Recognition of a RelE/ParE family toxin by an antibody Fv

Target, a bacterial type II toxin-antitoxin system RelE/ParE family toxin: MKIIYKDTFVERFEKQLKYIAKNNPKSARKLKSELLQRIKSIPENPYLFRKSIYFENDSIRDLVHKGYTIVFRIHENQIELFGFIRFQEKPTD

Starting Fv: VH: QVQLQQSAAELARPGASVKMSCKASGYTFTGDEFHWVKQRPGQGLEWIGYISTYNGYKEYNQNFKDKTTLTADKSSSTAYMQLNSLTSEDSAVYYCAREDFVDDFEYWGQGTLVTVSA VL: DIVLTQSPASLAVSLGQRATISCRASESLTDDGVYFLNWFQQTPGQPPKLLIYGASILASGVPARFSGSGSGTDFSLNIHPMEEDDTAMYFCQQYFDDPFTFGGGTKLEIK

This is the structural model for those sequences.
Amino acid sequence: MKIIYKDTFVERFEKQLKYIAKNNPKSARKLKSELLQRIKSIPENPYLFRKSIYFENDSIRDLVHKGYTIVFRIHENQIELFGFIRFQEKPTD
Amino acid sequence: QVQLQQSAAELARPGASVKMSCKASGYTFTGDEFHWVKQRPGQGLEWIGYISTYNGYKEYNQNFKDKTTLTADKSSSTAYMQLNSLTSEDSAVYYCAREDFVDDFEYWGQGTLVTVSA
Amino acid sequence: DIVLTQSPASLAVSLGQRATISCRASESLTDDGVYFLNWFQQTPGQPPKLLIYGASILASGVPARFSGSGSGTDFSLNIHPMEEDDTAMYFCQQYFDDPFTFGGGTKLEIK
Repeated sequence: MKIIYKDTFVERFEKQLKYIAKNNPKSARKLKSELLQRIKSIPENPYLFRKSIYFENDSIRDLVHKGYTIVFRIHENQIELFGFIRFQEKPTD
Repeated sequence: QVQLQQSAAELARPGASVKMSCKASGYTFTGDEFHWVKQRPGQGLEWIGYISTYNGYKEYNQNFKDKTTLTADKSSSTAYMQLNSLTSEDSAVYYCAREDFVDDFEYWGQGTLVTVSA
Repeated sequence: DIVLTQSPASLAVSLGQRATISCRASESLTDDGVYFLNWFQQTPGQPPKLLIYGASILASGVPARFSGSGSGTDFSLNIHPMEEDDTAMYFCQQYFDDPFTFGGGTKLEIK
């Protein structure tokens, strides 16, 4: 299966990595490596991931990692990553 | 298609300084990190440090902190490395590189040869 | 500094056979199932080319005859089947901690 990275995922992911890297470049590199390695595991068994809580579609699944959710679609011979969501939205500043 | 274009080879005398450049083209550079790597003839690869063109943050390998100065120009997407107080030990090829795993791309410049001779 | 020790320093392999290159780290490069090791190929007069990241993940455009494995402190690069174009220097590199470091390299040749 081929992995497709949609702009809506890439832009949000890069924005979060840049935000972390302002004060902690090592943590940004670690998060990037963790998420990419987990993304590469999706094609092994994409239906083991939970049905997305954001869509009513059995082909849309969630990868959850450390307070982040990656939303992807299973389509023919492709895995399409199109969403990136952060659960912790508590303003402190 | 991302490309890293490095400046031309340098011939210098001991005690002098040289400044080389690495210009990125073909992609958005906000938050980009440029790494610098030294390779002497017949020797392995040695990481010098990196600089972010996004916010100017930089990190040096301790062995190069007094030898090198990293700077960047965000508007031209160009990173610079200056080598100070040159000795024969500084004769090497110097690469710039960008590590980016989101799109499975890794980019290296063609290298800048520095030759230090009396 | 994390020291990477590659072995062998030089290796000759017949066409179509398997080449195996080892990289041993002085500290673990694994954290929470994430691996912080890259493999690079370098032909003379050219910059390094990324082959493998995260210990085992093929970089884009790299042939499937290349594979990486390992965890903790012990990592391997495999090339099978060996082809003429695979004659090059090979380096492992860690990005677990600063400063990033490279292995001493392995020269791979056709026997």

The site was a largely helical, basic surface, running from Pro25 to Lys40 and including Lys66 in a loop. Antibody aspartates paired with its positive charges, while aromatic and aliphatic side chains lay against it. Antibody residues carry H: (heavy) or L: (light) and are numbered sequentially along each chain; unprefixed residues belong to the target. All structures and binding outcomes came from computational prediction, not measurement. The baseline, the best design so far, was initially the starting Fv.

Mutant 1. Once L:D98V was made in CDR-L3, predicted binding stayed about the same. Valine gave up the salt bridge to Arg29, and several other contacts lapsed. However, L:Asp32 paired with Lys30, L:Phe36 reached Arg29 and L:Phe96 met Lys26, which may have compensated. The baseline was kept.

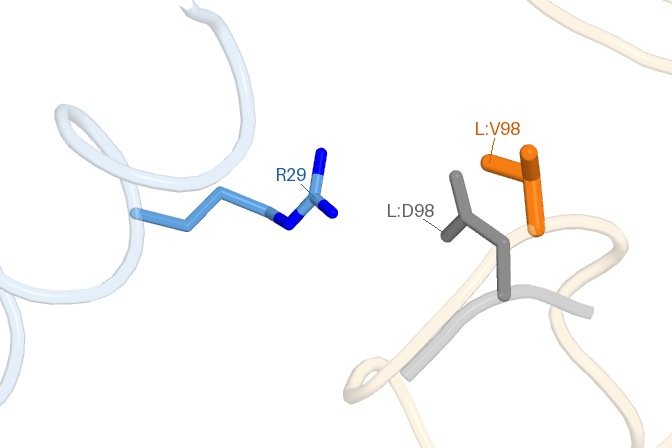
L:D98V beside Arg29, with the old side chain gray, the new one orange and target residues blue. Dashes in these pictures mark polar contacts in a single prediction; only those that persist from model to model count as bonds in the text.

Mutant 2. Swapped into the baseline, L:Y35T hardly altered modelled binding. This CDR-L1 position hydrogen-bonded to Gln37 through its backbone, which threonine did as well as tyrosine, so the ring appeared dispensable.

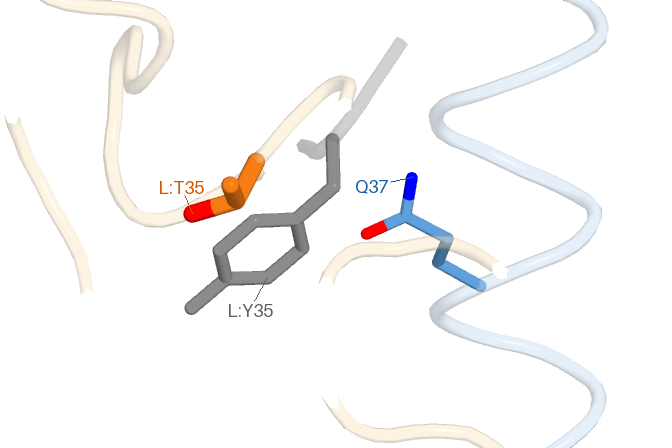
L:Y35T beside Gln37.

Mutant 3. With H:Y57R in CDR-H2, the Fv was expected to bind about as tightly. Arginine rested on Pro25 as tyrosine had, plausibly using its aliphatic stem in place of the ring. H:Phe101 lost contact with Leu36 at no evident cost.

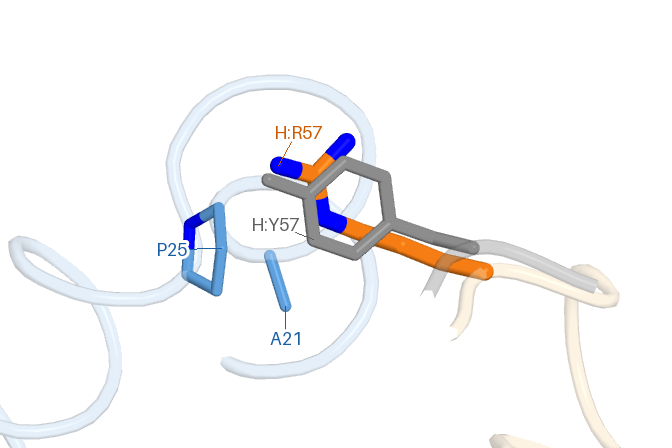
H:Y57R with Ala21 and Pro25.

Mutant 4. H:N55D left the computed interaction essentially as it was. The CDR-H2 asparagine had only grazed Ala21 and Lys22, and aspartate found no lasting partner. A negative charge near a lysine was evidently not enough to form a salt bridge.

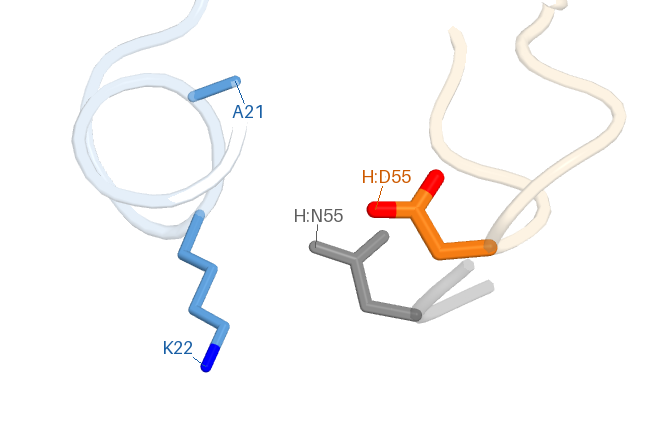
H:N55D with Ala21 and Lys22.

Mutant 5. Introduced together, L:D32W+L:G54V impaired predicted binding. In CDR-L1, L:Asp32 had paired with Lys66, despite lying near the like-charged Glu34; in CDR-L2, L:Gly54 had brushed Gln37. The mutant could not be placed reliably on the target, so lost charge and added bulk remained equally possible causes.

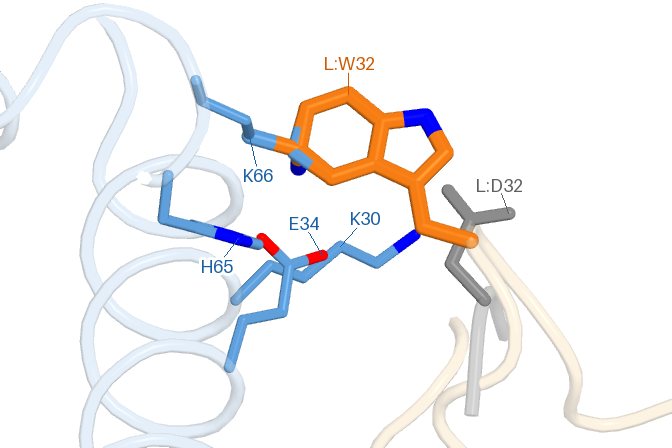
L:D32W with Lys30, Glu34, His65 and Lys66.

Mutant 6. With L:D32Y+L:Y35N, the Fv was expected to bind less tightly. Tyrosine could not replace the salt bridge to Lys66, whereas asparagine could in principle keep the backbone bond to Gln37. No dependable model of the complex emerged to confirm either point.

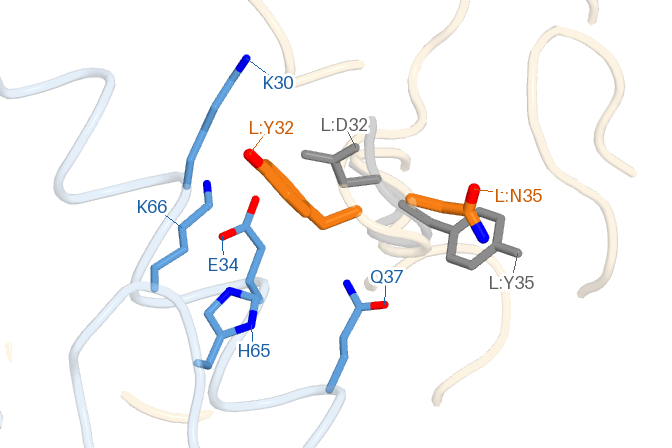
L:D32Y+L:Y35N with Lys30, Glu34, Gln37, His65 and Lys66.

Mutant 7. Once L:Y35Q+L:F36G was made, the predicted interaction was undermined. The binding mode became uncertain. Glycine removed the CDR-L1 ring that had covered Lys30 and Ser33 and probably loosened the loop, although the neighbouring glutamine could also have contributed.

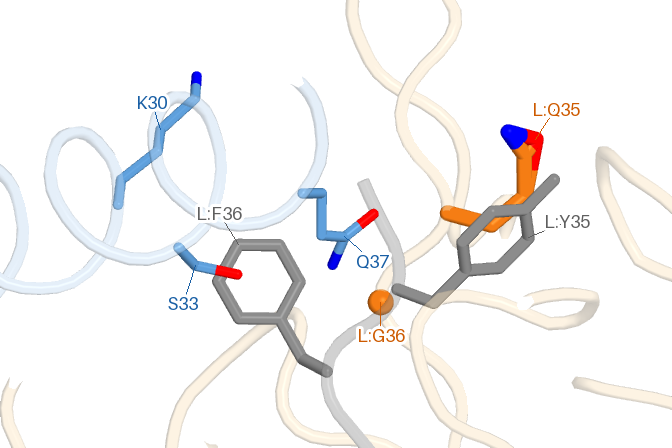
L:Y35Q+L:F36G with Lys30, Ser33 and Gln37.

Mutant 8. Placed in the baseline, H:G31E+L:F100L made little difference to modelled binding. In CDR-H1, glutamate just reached Glu14, an unpromising partner of like charge, where glycine had made no stable contact. In CDR-L3, leucine only skimmed Arg29, against which phenylalanine had packed.

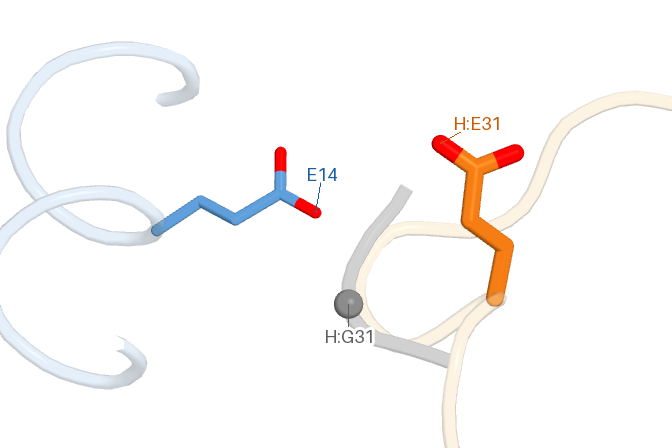
H:G31E beside Glu14, with the old binder overlaid on the new pose.

Mutant 9. With L:D32Q+L:D98K, weaker binding was predicted. The pair removed the carboxylates that had engaged Lys66 and Arg29, and no convincing complex was obtained. Since valine had been tolerated at L:98, the likelier causes were lysine's repulsion from this basic surface, the loss of L:Asp32, or both.

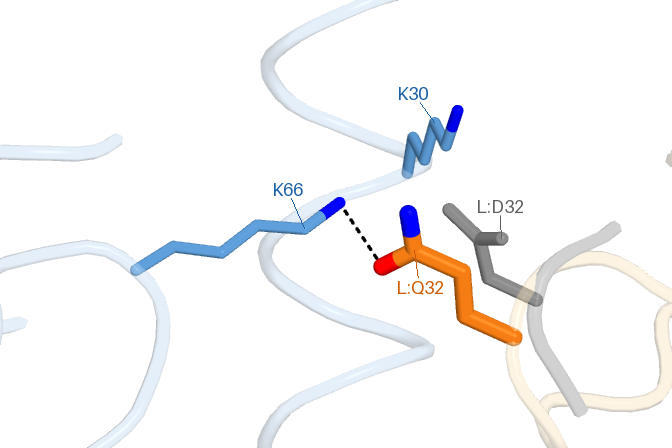
L:D32Q with Lys30 and Lys66.

Mutant 10. L:D31L alone weakened the computed interaction. The CDR-L1 aspartate had made only marginal contact with Lys30, yet the leucine mutant had no well-defined binding mode. Direct contacts did not explain this; longer-range attraction or the loop's shape may have depended on the aspartate.

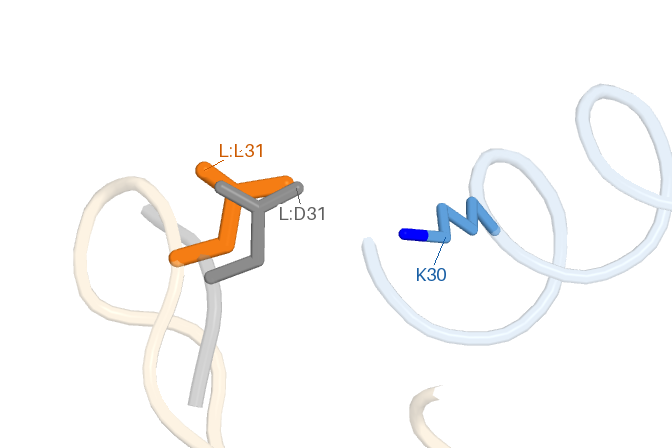
L:D31L beside Lys30.

Mutant 11. Substituted into the baseline, L:Y35F left predicted binding much the same. Removing the hydroxyl spared the hydrogen bond to Gln37, as befitted a bond made by the main chain.

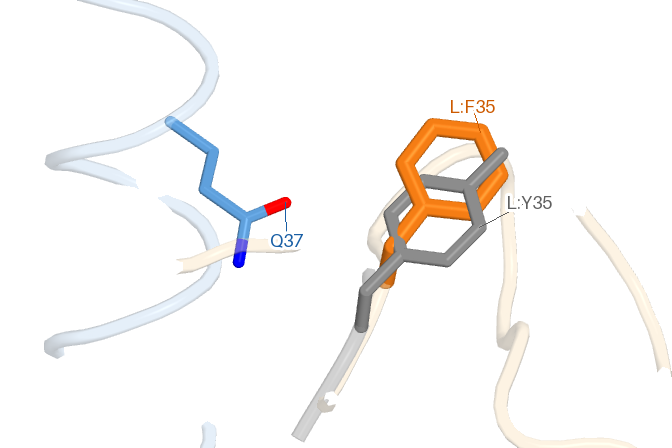
L:Y35F beside Gln37.

Mutant 12. With L:V34L+L:D97H, similar affinity was expected. The longer leucine added Arg38 to the CDR-L1 contacts with Glu34 and Gln37, while histidine surrendered the CDR-L3 salt bridge to Lys26. Arg29 gained a salt bridge from H:Glu33, plus a hydrogen bond and packing from H:Tyr50. Gains and losses may have cancelled.

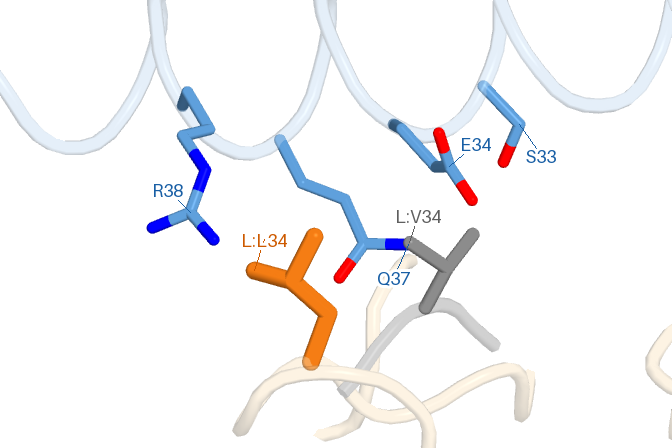
L:V34L with Ser33, Glu34, Gln37 and Arg38.

Mutant 13. Once L:Y35N was made on its own, the modelled interaction was preserved. The backbone bond to Gln37 again survived. This pointed to L:D32Y, alone or in combination, as the liability in mutant 6.

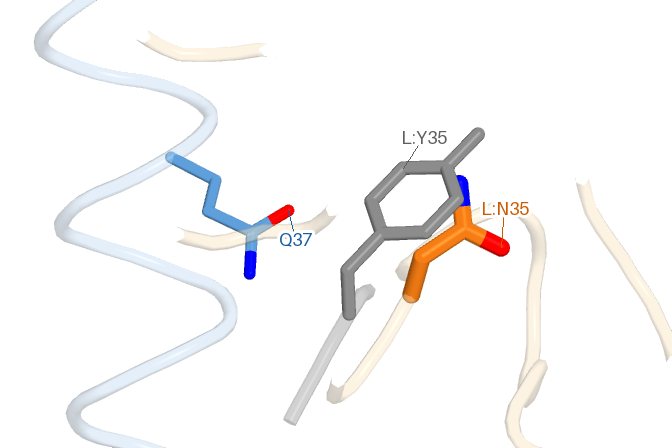
L:Y35N beside Gln37.

Mutant 14. Introduced singly, L:F36A impaired predicted binding. A methyl group could hardly cover Lys30 and Ser33 as the ring had, and the Fv could no longer be positioned with confidence. Together with mutant 7, this suggested a need for bulk here. The starting Fv was still the baseline.

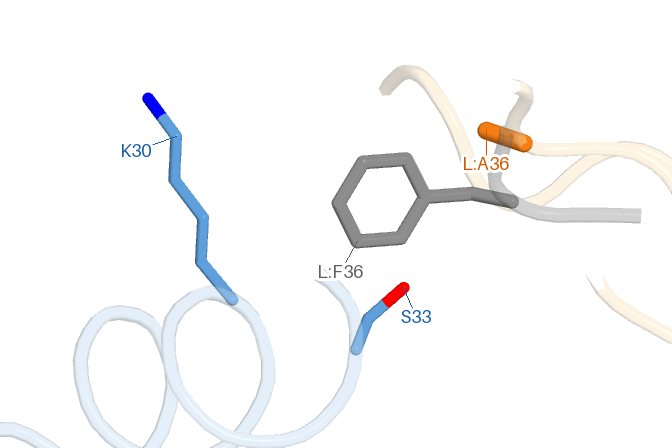
L:F36A with Lys30 and Ser33.

Mutant 15. With H:E99D+H:F101V in CDR-H3, the Fv was expected to bind more tightly. H:Asp99 remained at the fringe of Lys32, like the glutamate before it. H:Phe101 had lain on Lys32 and Leu36, but valine settled against Phe13 and Glu14. Meanwhile, L:Tyr53 and L:Tyr95 gained hydrogen bonds to Ser33. The smaller side chains may have let the Fv seat differently, though neither mutation was tested alone. Both entered the baseline.

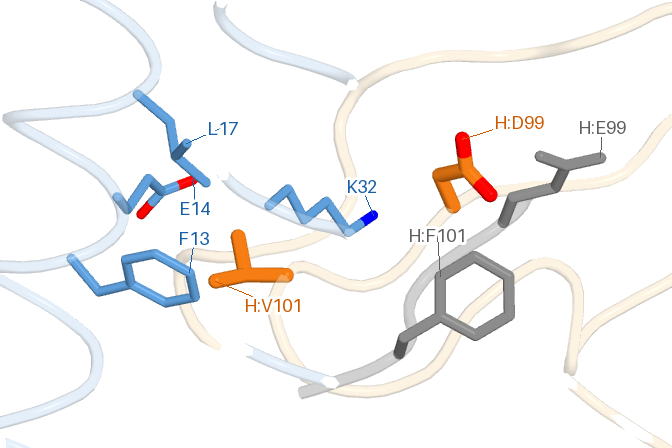
H:E99D+H:F101V with Phe13, Glu14, Leu17 and Lys32, the old binder overlaid on the new pose.

Mutant 16. Once H:F29Y was added, the predicted interaction was strengthened. In the new baseline, this CDR-H1 phenylalanine had touched Val10; tyrosine kept that contact and extended to Tyr5 on a strand. H:Val102 gained a backbone hydrogen bond to Lys40. L:Asp32 moved clear of Glu34, although an L:Asp31 salt bridge to Lys30 and the L:Tyr53 bond to the Ser33 backbone were lost. The broader packing plausibly helped, and the mutation was retained.

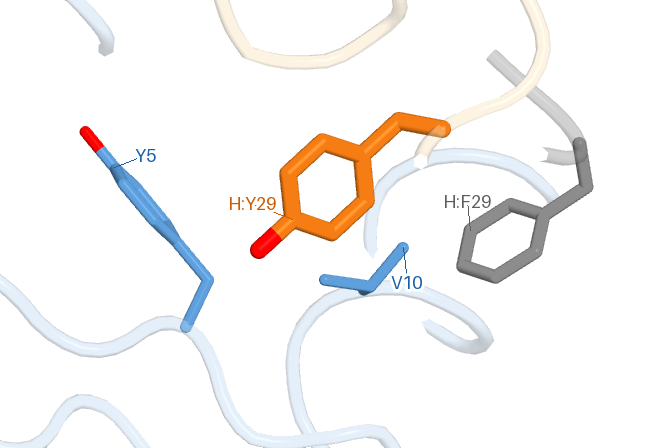
H:F29Y with Tyr5 and Val10, the old binder overlaid on the new pose.

Mutant 17. Swapped into this baseline, H:T30H+L:F100W reduced modelled binding. The CDR-H1 threonine had hydrogen-bonded to Glu14, whereas histidine held no consistent contact. Tryptophan lay on Arg29 as phenylalanine had. H:Asp99 gained a salt bridge to Lys32, but the H:Val102 bond to Lys40 disappeared. The lost hydrogen bonds offered a likely explanation, without clearing the larger ring. Neither mutation was kept.

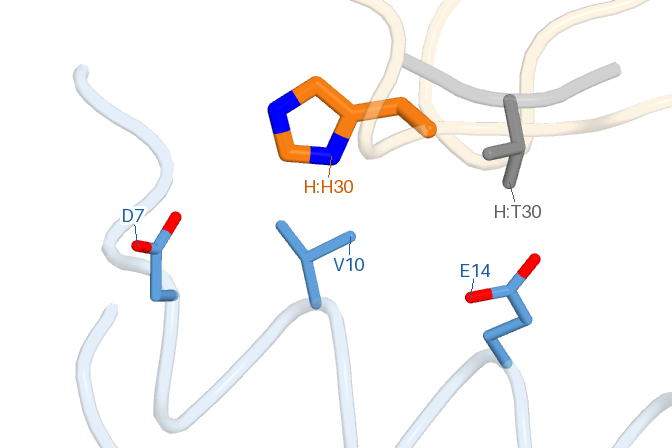
H:T30H with Asp7, Val10 and Glu14.

Mutant 18. With H:G31Y, tighter binding was predicted. Where glycine had offered no stable contact, tyrosine packed against Glu14, Leu17, Lys18 and Lys32. Its backbone hydrogen-bonded to Glu14 and its hydroxyl to the Arg29 backbone. Elsewhere, H:Glu33 met Arg29, H:Asp103 formed a backbone bond to Lys32 and L:Asp31 paired with Lys66, while L:Tyr53 left Leu36. The ring apparently filled space between helices, which glutamate had not done in the earlier background of mutant 8. The mutation was adopted.

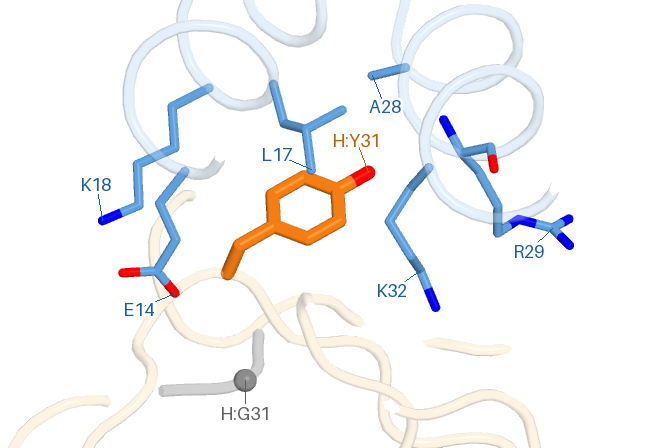
H:G31Y with Glu14, Leu17, Lys18, Ala28, Arg29 and Lys32, the old binder overlaid on the new pose.

Mutant 18 was the best design overall, carrying H:F29Y+H:G31Y+H:E99D+H:F101V and an unchanged light chain. It was predicted to bind far better than the starting Fv, through a confidently modelled interface.

Final Fv: VH: QVQLQQSAAELARPGASVKMSCKASGYTYTYDEFHWVKQRPGQGLEWIGYISTYNGYKEYNQNFKDKTTLTADKSSSTAYMQLNSLTSEDSAVYYCARDDVVDDFEYWGQGTLVTVSA VL: DIVLTQSPASLAVSLGQRATISCRASESLTDDGVYFLNWFQQTPGQPPKLLIYGASILASGVPARFSGSGSGTDFSLNIHPMEEDDTAMYFCQQYFDDPFTFGGGTKLEIK

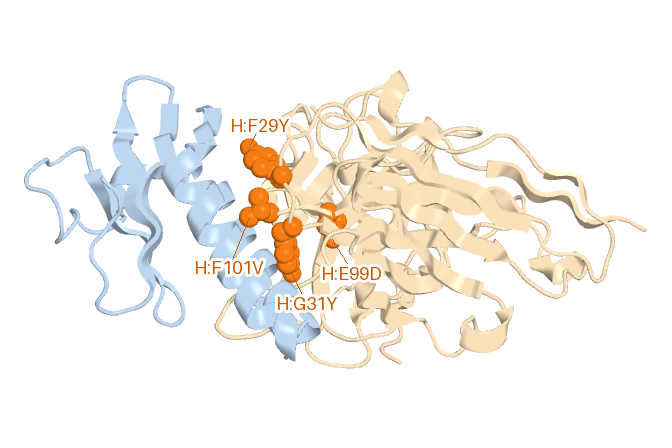
The final complex, with the target pale blue, the binder pale orange and side chains that differ from the start as orange spheres.

The predictions favored heavy-chain packing that extended the interface across the target's N-terminal region. This meant tyrosine at H:29 against Val10, tyrosine at H:31 between the helices, and valine at H:101 against Phe13, accompanied by H:Asp99. Between the tyrosines, the small polar H:Thr30 hydrogen-bonded to Glu14 and Lys18.

Around this packing, they favored carboxylates facing the basic residues. In the final model, L:Asp31 and L:Asp32 paired with Lys66, H:Asp103 with Lys40, H:Asp104 with Lys32, H:Glu59 with Lys26, and L:Asp98 with Lys26 and Arg29. They also favored an aromatic ring at L:36 over Lys30. By contrast, L:35 worked through its backbone and accepted varied side chains, and individual CDR-L3 salt bridges could be traded for other contacts.

The changes to avoid, on these predictions, were shrinking L:Phe36 and making L:Asp31 hydrophobic. Replacing L:Asp32, placing a positive charge at L:98 and combining H:T30H with L:F100W were also disfavored, although that evidence came only from double mutants.